Biochemist: The target is a MORN repeat variant from Mobiluncus mulieris: MSSKWPNGIPTKKTVKQAETVLTVFFYPTGGLWRKEYRNKNGELHRTDGPALVVWHPNNQVWLHKYYFHGNLHREGGPAIIEYDENGSLERSEYYRHGCVVDPPETAMFVA

The starting minibinder is: NKEIMELVAKIFTESPAKRYNRPGKLSGSQKEALKKIEKHSEKGKAFAEALKEAKKTGSEKANDKFLAALDDLMAELDAQ

In silico complex, binder last:
């Protein structure tokens, strides 16, 4: 049973998917707050996109984090990407297997 | 308790202005709401402590603890 904000909007919903369990969290306004994709062991995990997505209250994306079986990891771009409330990139960091790595020589900005 | 639930909702409806606050900082009114939540119950206290730690560290472990504390508090407030 999921709790609700005073206006009846659920605080979160859980959706079972083929390889992951998706948990969606909502702001009291009904806007998306956070999405978490987890494997059967409860670890953040996703292969076709970020395993963690967080939004600013104004519905702009704030944070993407890519995880593979609980470890920050992304092979085709940064594993952590942070945006300001206007959608501008503020930070990106590259990780492989839970360890921070240097960006490629021709570092690319990837959303 | 509807009053405390509205204070919890207030924590999440007031985004710090990007212009003079960094992401994760609480406003003065949010801090006042958090004090009232903290005094309400042990689960309110656990929520306040977990929120402050999550904003301080930003770690996913702290975020997990915060989200669990929110669930516990909201379930308590839903019960009569």
């Amino acid at each position: 049973m999921s709790s609700k904000w005073p206006n009846g909007i659920p605080t979160k919903k859980t959706v079972k998917q083929a390889e992951t369990v998706l948990t969606v969290f909502f702001y009291p306004t009904g806007g998306l707050w956070r999405k978490e994709y987890r494997n059967k062991n409860g670890e953040l995990h996703r292969t076709d996109g970020p395993a963690l997505v967080v939004w600013h209250p104004n519905n702009q994306v704030w944070l993407h984090k890519y995880y593979f079986h609980g470890n920050l990891h992304r092979e085709g771009g940064p594993a952590i990407i942070e945006y300001d409330e206007n959608g501008s990139l503020e930070r990106s960091e590259y990780y492989r297997h839970g360890c921070v790595v240097d960006p490629p020589e021709t570092a690319m900005f990837v959303a | 308790n509807k009053e405390i639930m509205e204070l919890v909702a207030k924590i999440f409806t007031e985004s710090p202005a990007k212009r003079y606050n960094r992401p994760g900082k609480l406003s003065g009114s949010q801090k006042e709401a958090l004090k009232k939540i903290e005094k309400h119950s042990e689960k309110g206290k656990a929520f306040a402590e977990a929120l402050k730690e999550a904003k301080k560290t930003g770690s996913e472990k702290a975020n997990d603890k915060f989200l669990a504390a929110l669930d516990d508090l909201m379930a308590e407030l839903d019960a009569q």

Structural biologist: All structures and effects on binding here are predictions, with no assay behind them.

Biochemist: If E60D goes into the binder, is the complex more or less stable?

Structural biologist: More stable, by prediction, so this becomes the working design. On binder helix 4, glutamate forms salt bridges with target R34 and K65. The shorter aspartate keeps K65 and trades R34 for a hydrogen bond to target Y67, which may suit this pose. Binder A75 loses its backbone hydrogen bond to target S3.

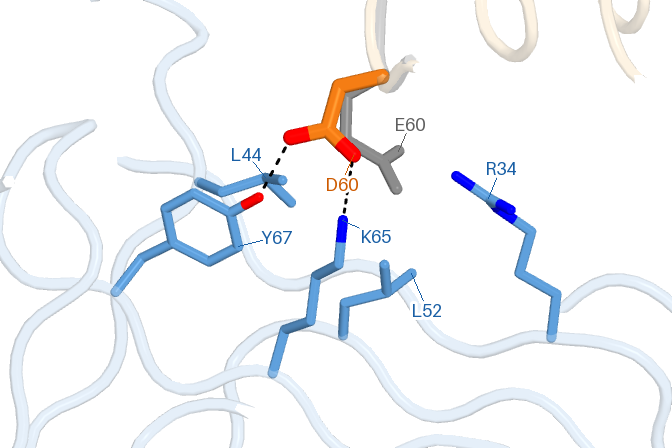
E60D with target R34, K65 and Y67; the old side chain is gray, the new one orange and target residues blue. Only one of the repeated predictions is pictured each time, with dashes for its possible hydrogen bonds; the text follows the consensus of the predictions, so the two can differ.

Biochemist: Is binding stronger or weaker with M5K and P16I?

Structural biologist: Weaker, as modelled. On helix 1, lysine keeps methionine's contact with target P6 and hydrogen-bonds to the target K4 backbone, while isoleucine grazes target W62. Despite gains elsewhere, binder V8, F66 and L70 lose their packing against the target's W5 and W33, a possible cause.

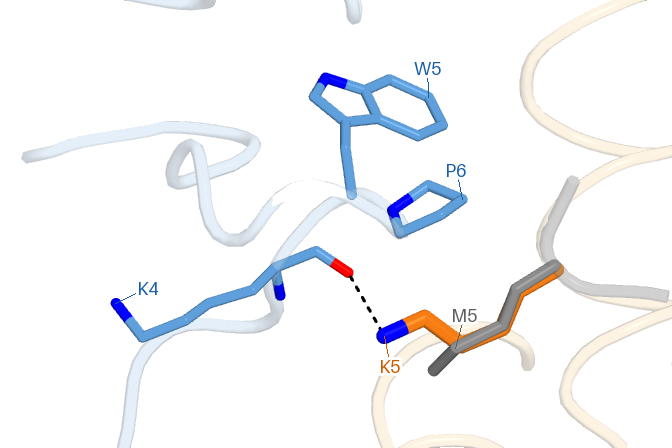
M5K with target K4, W5 and P6.

Biochemist: Might the Y20P mutant bind more poorly?

Structural biologist: Yes, poorer binding is expected. The loop tyrosine has no lasting target contact, and proline only brushes target W33. Binder R22 even gains salt bridges to target E82 and E90, so the contacts don't explain the decline.

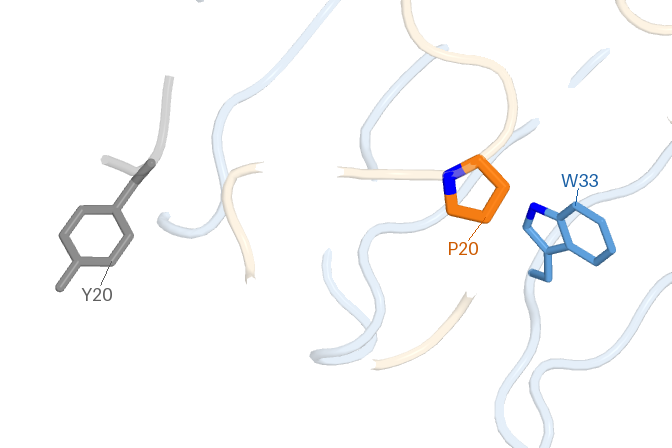
Y20P near target W33, with the old binder laid onto the new pose.

Biochemist: What do N21L and D71G do to affinity?

Structural biologist: They lower predicted affinity sharply, leaving no reliable pose. Loop residue N21 hardly meets the target, whereas D71 pairs with target K12. Glycine removes that charge and may loosen helix 4, though either mutation could be responsible.

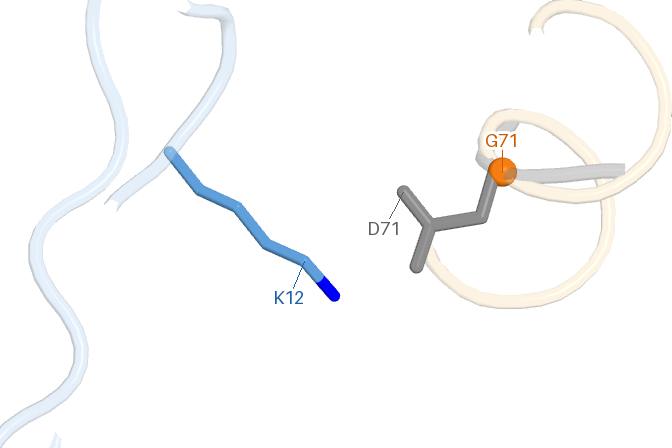
D71G near target K12, with the mutant laid onto the earlier pose.

Biochemist: With P16I alone, is the complex more or less stable?

Structural biologist: Much less stable, in the prediction. Proline has no steady partner, and isoleucine only skims target W62. The binder shifts, making new loop contacts but parting its V8 from target W5 and its D60 from target Y67, losses that may outweigh the gains.

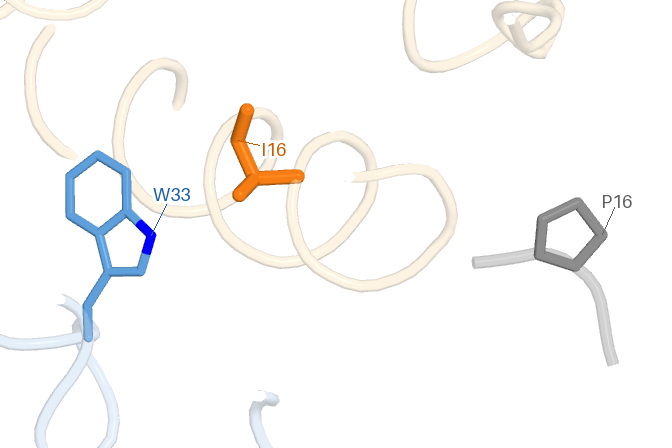
P16I near target W33, with the old binder laid onto the new pose.

Biochemist: Which word fits binding with E6R and T13A, stronger or weaker?

Structural biologist: Weaker, by prediction. On helix 1, glutamate rests against target P6, which arginine scarcely reaches. Binder position 13 has no steady contact either way. The lost packing may matter, but neither mutation appears alone.

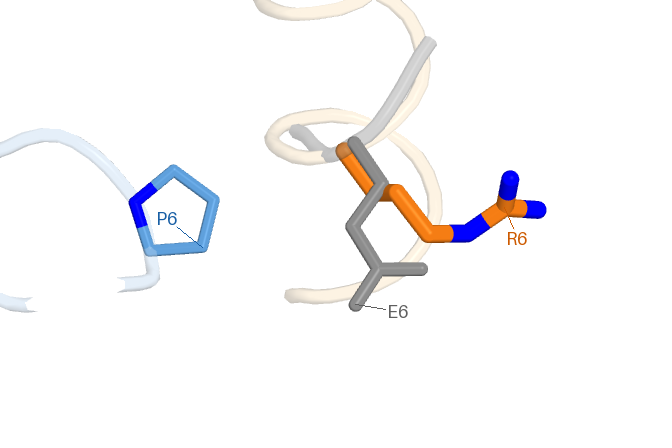
E6R with target P6.

Biochemist: Would you expect N63A to bind more poorly?

Structural biologist: Yes, far poorer binding is predicted. This helix 4 asparagine only grazes target R34, alanine has no steady contact, and the binder's loop gains contacts. The interface offers no clear explanation.

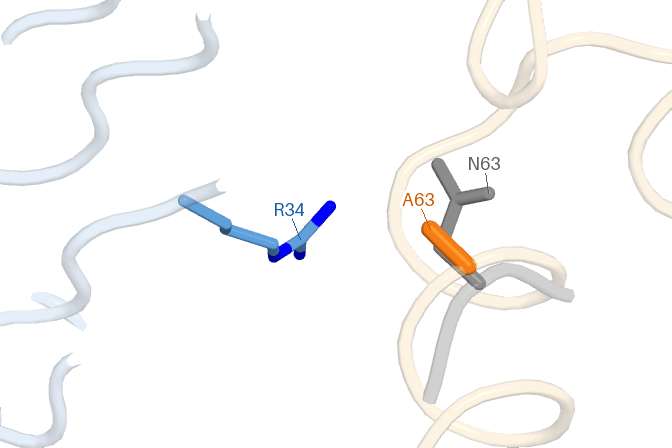
N63A with target R34.

Biochemist: How do Y20P, D60E and N63A together affect affinity?

Structural biologist: Computed affinity falls. Glutamate regains target R34 but gives up target Y67, while proline and alanine make only glancing contacts. Each mutation is also unfavorable alone in this setting, so the working design still carries just E60D.

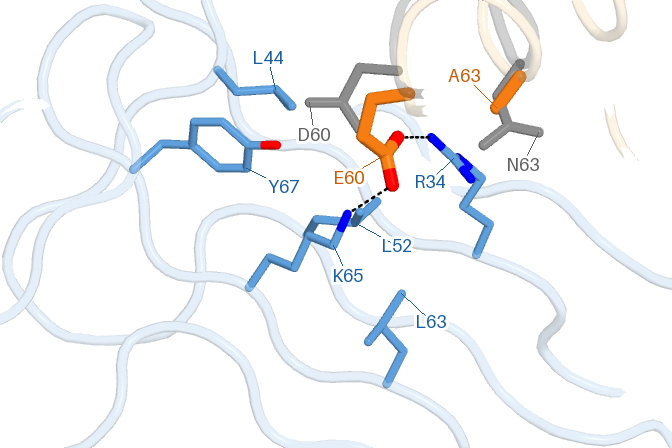
D60E and N63A with target R34, K65 and Y67.

Biochemist: Would D64I, F66Y and M74S make the complex more or less stable?

Structural biologist: Far less stable, as modelled, with no dependable pose. Beforehand, these helix 4 residues pair with target R38, lean on target W33 and cover target S3 and W5, respectively. Losing a salt bridge and nonpolar packing could hurt, but the effects can't be separated.

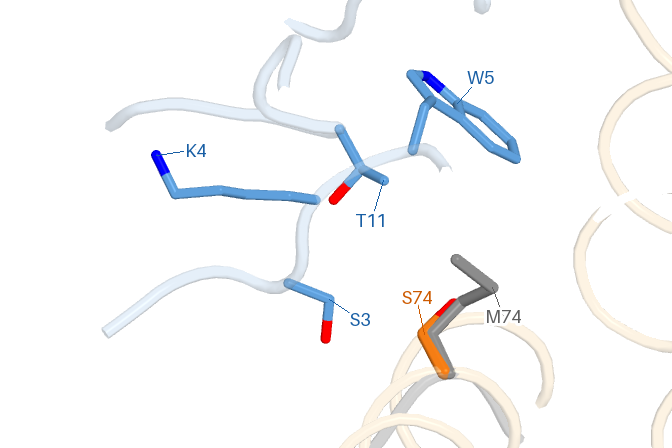
M74S near target S3 and W5, with the mutant laid onto the earlier pose.

Biochemist: Stronger or weaker for M5K, A17S and Y20P?

Structural biologist: Stronger, by prediction, and all three enter the working design. Lysine again keeps target P6 and adds a hydrogen bond to the target K4 backbone, while binder D78 gains one to target S3. Neither loop position holds the target, before or after. Y20P alone is unfavorable, so context seems to matter.

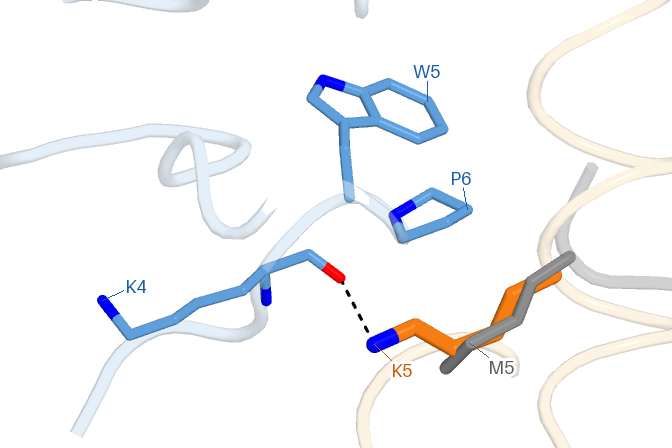
M5K with target K4, W5 and P6.

Biochemist: Might N63Q with M74Y bind more poorly?

Structural biologist: Yes, much poorer binding is expected. Glutamine, like asparagine, just brushes target R34. Tyrosine keeps methionine's contact with target W5 and adds S3 and T11, but binder K5 and V8 lose their packing on target P6 and W5. Perhaps the bulky ring displaces helix 1.

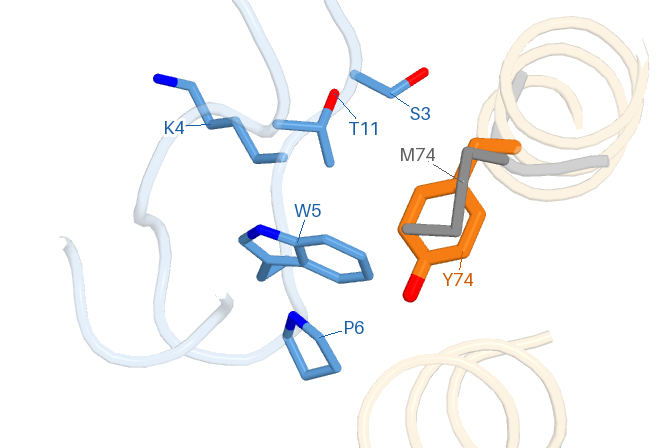
M74Y with target S3, W5, P6 and T11.

Biochemist: What happens to affinity with P16I, D60E and D71S?

Structural biologist: Predicted affinity rises, and the working design takes all three. Isoleucine lies against target Y27 and W33, where proline makes no steady contact. Glutamate adds target R34 while keeping K65 and Y67, and serine gives up the salt bridge to target K12. The pose shifts, seating binder P20 on target V54, W62 and L63, while binder V8, F66 and L70 lose tryptophan contacts. P16I and D60E both fare badly earlier, so the new pose may be what suits them.

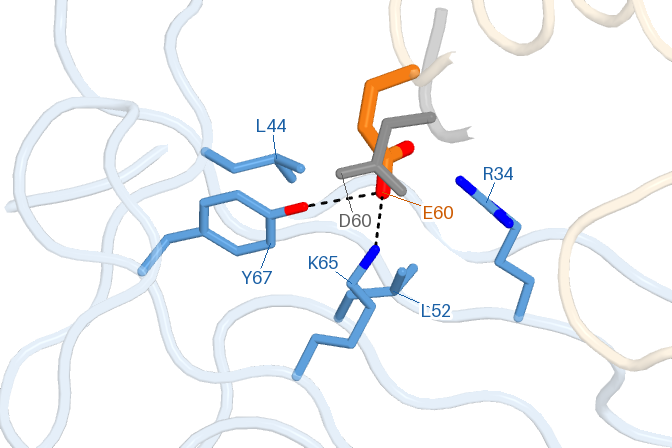
D60E with target R34, K65 and Y67.

Biochemist: If I4L and D78N go in, is the complex more or less stable?

Structural biologist: More stable, as computed, and both are kept. Binder position 4 stays off the interface. On helix 4, aspartate hydrogen-bonds to the target K4 backbone, and asparagine reaches that of S2 as well, plausibly because an amide both donates and accepts. Binder S71, M74 and A79 also gain contacts along the target's N-terminus.

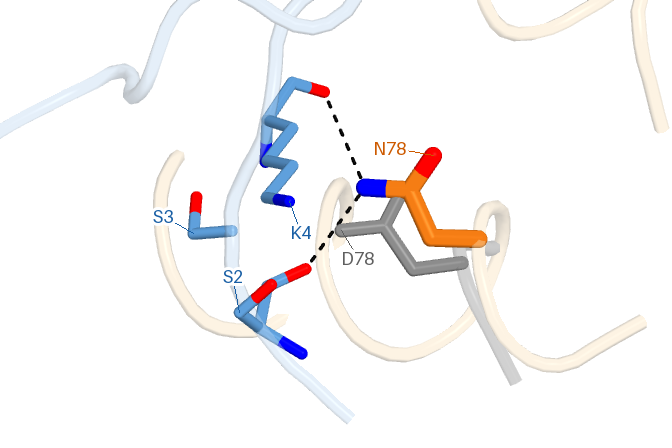
D78N with target S2, S3 and K4.

Biochemist: Pick the word for I16N with E60D: stronger or weaker?

Structural biologist: Much weaker, by prediction. Polar asparagine keeps target W33 but loses Y27, and aspartate holds target K65 without R34 or Y67. Binder P20 and N21 lose contacts too. The aspartate that helps earlier may be too short for this pose.

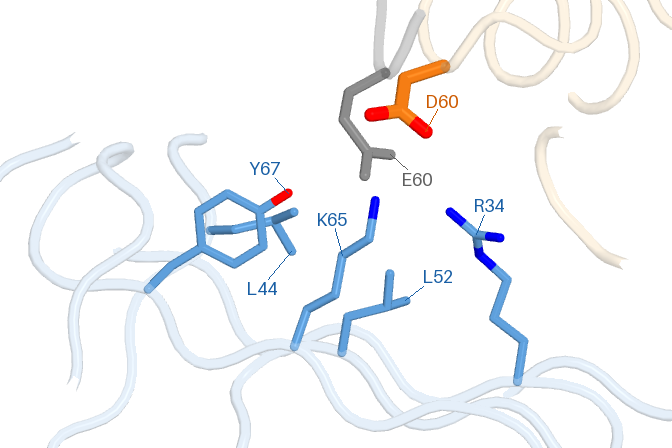
E60D with target R34, K65 and Y67.

Biochemist: Could R19Y with P20S bind more poorly?

Structural biologist: Yes, far poorer binding is expected, and the binder can't be placed reliably. In its loop, R19 merely skims target W62, but P20 nestles against target V54, W62, L63 and E82. Serine probably sacrifices both that packing and proline's rigidity, though tyrosine may contribute.

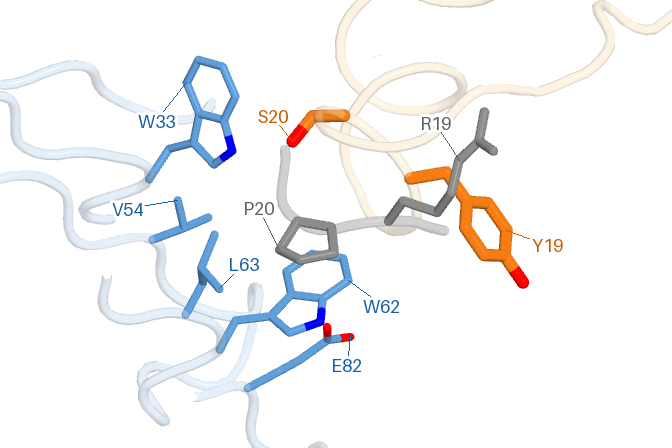
P20S and R19Y near target V54, W62, L63 and E82, with the mutant laid onto the earlier pose.

Biochemist: What do I16H and M74F do to affinity?

Structural biologist: Modelled affinity drops steeply. Histidine retains target W33 but not Y27. Phenylalanine exchanges target T11 for P6, and binder S71 and A79 lose their holds on the target's N-terminus. Rings may fit these sites less well than aliphatic chains.

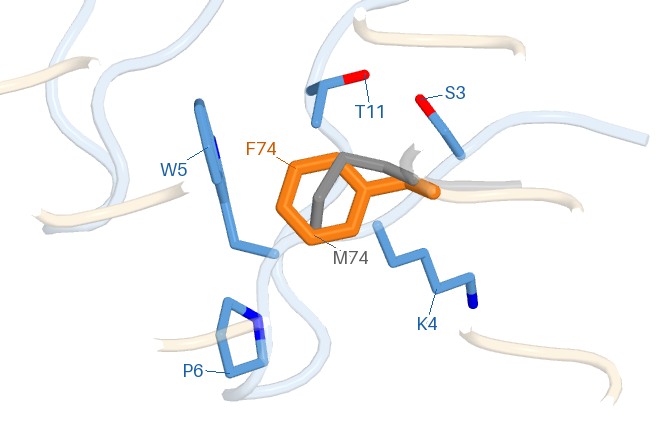
M74F with target S3, W5, P6 and T11.

Biochemist: With F12R, R19Y and N63D, is the complex more or less stable?

Structural biologist: Far less stable, by prediction, with no trustworthy pose. On helix 1, F12 sits among target W5, P28 and W33, whereas binder R19 and N63 are peripheral. A charge in that nonpolar cluster is a likely cause, though not an isolated one.

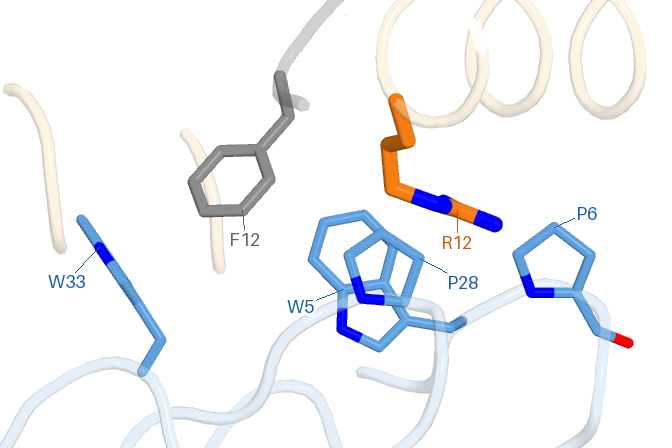
F12R near target W5, P28 and W33, with the mutant laid onto the earlier pose.

Biochemist: Is binding stronger or weaker with D64W?

Structural biologist: Much weaker, as predicted, and the pose is uncertain. This helix 4 aspartate pairs with target R38 despite lying near the like charge of target E36. Tryptophan would relieve that repulsion, but its bulk and the lost salt bridge presumably cost more.

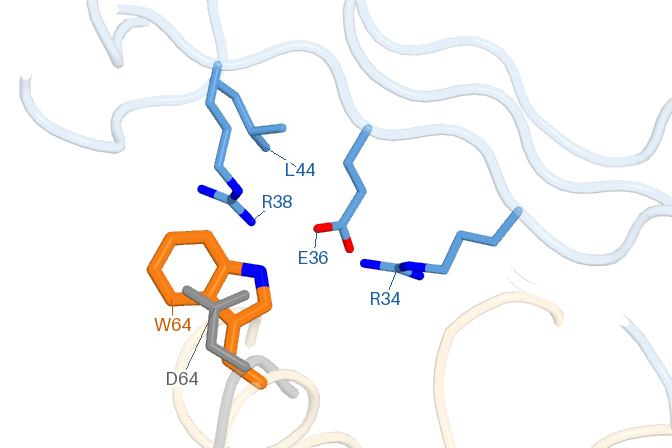
D64W near target E36 and R38, with the mutant laid onto the earlier pose.

Biochemist: Which design is best overall?

Structural biologist: The working design with I4L, M5K, P16I, A17S, Y20P, D71S and D78N, and glutamate restored at 60. Its interface is confidently modelled, and it is predicted to bind far better than the start: NKELKELVAKIFTESISKRPNRPGKLSGSQKEALKKIEKHSEKGKAFAEALKEAKKTGSEKANDKFLAALSDLMAELNAQ

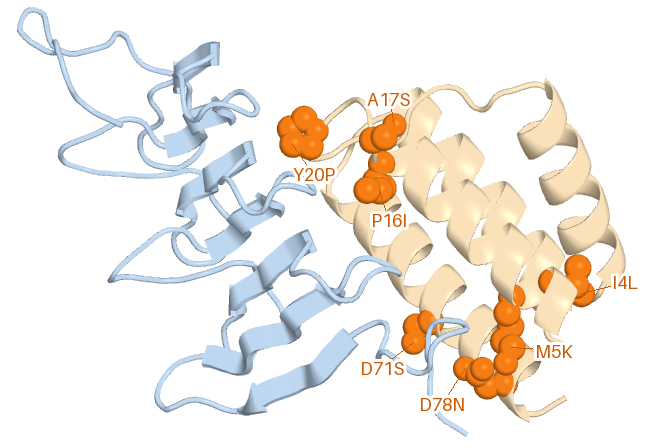
The final complex, with the target pale blue, the binder pale orange and side chains that differ from the start as orange spheres.

Biochemist: What does this target want from a binder?

Structural biologist: The predictions favor nonpolar cover for target W5, Y27, P28 and W33, supplied by binder A9, an aromatic F12, and aliphatic I16, L67, L70 and M74. In the final pose, they favor a loop proline at 20 against target V54, W62 and L63, and acids at 60 and 64 facing target R34, K65 and R38. Polar residues at binder 21 and 78 add hydrogen bonds to target R34 and the N-terminal backbone.

They disfavor tryptophan at binder 64 and alanine at 63. Judging from combined mutations only, they also argue against charge at 12, polar residues at 16, serine at 20, and rings or serine at 74. Binder positions 16, 20 and 60 are best judged together, since their preferred side chains appear to depend on the pose.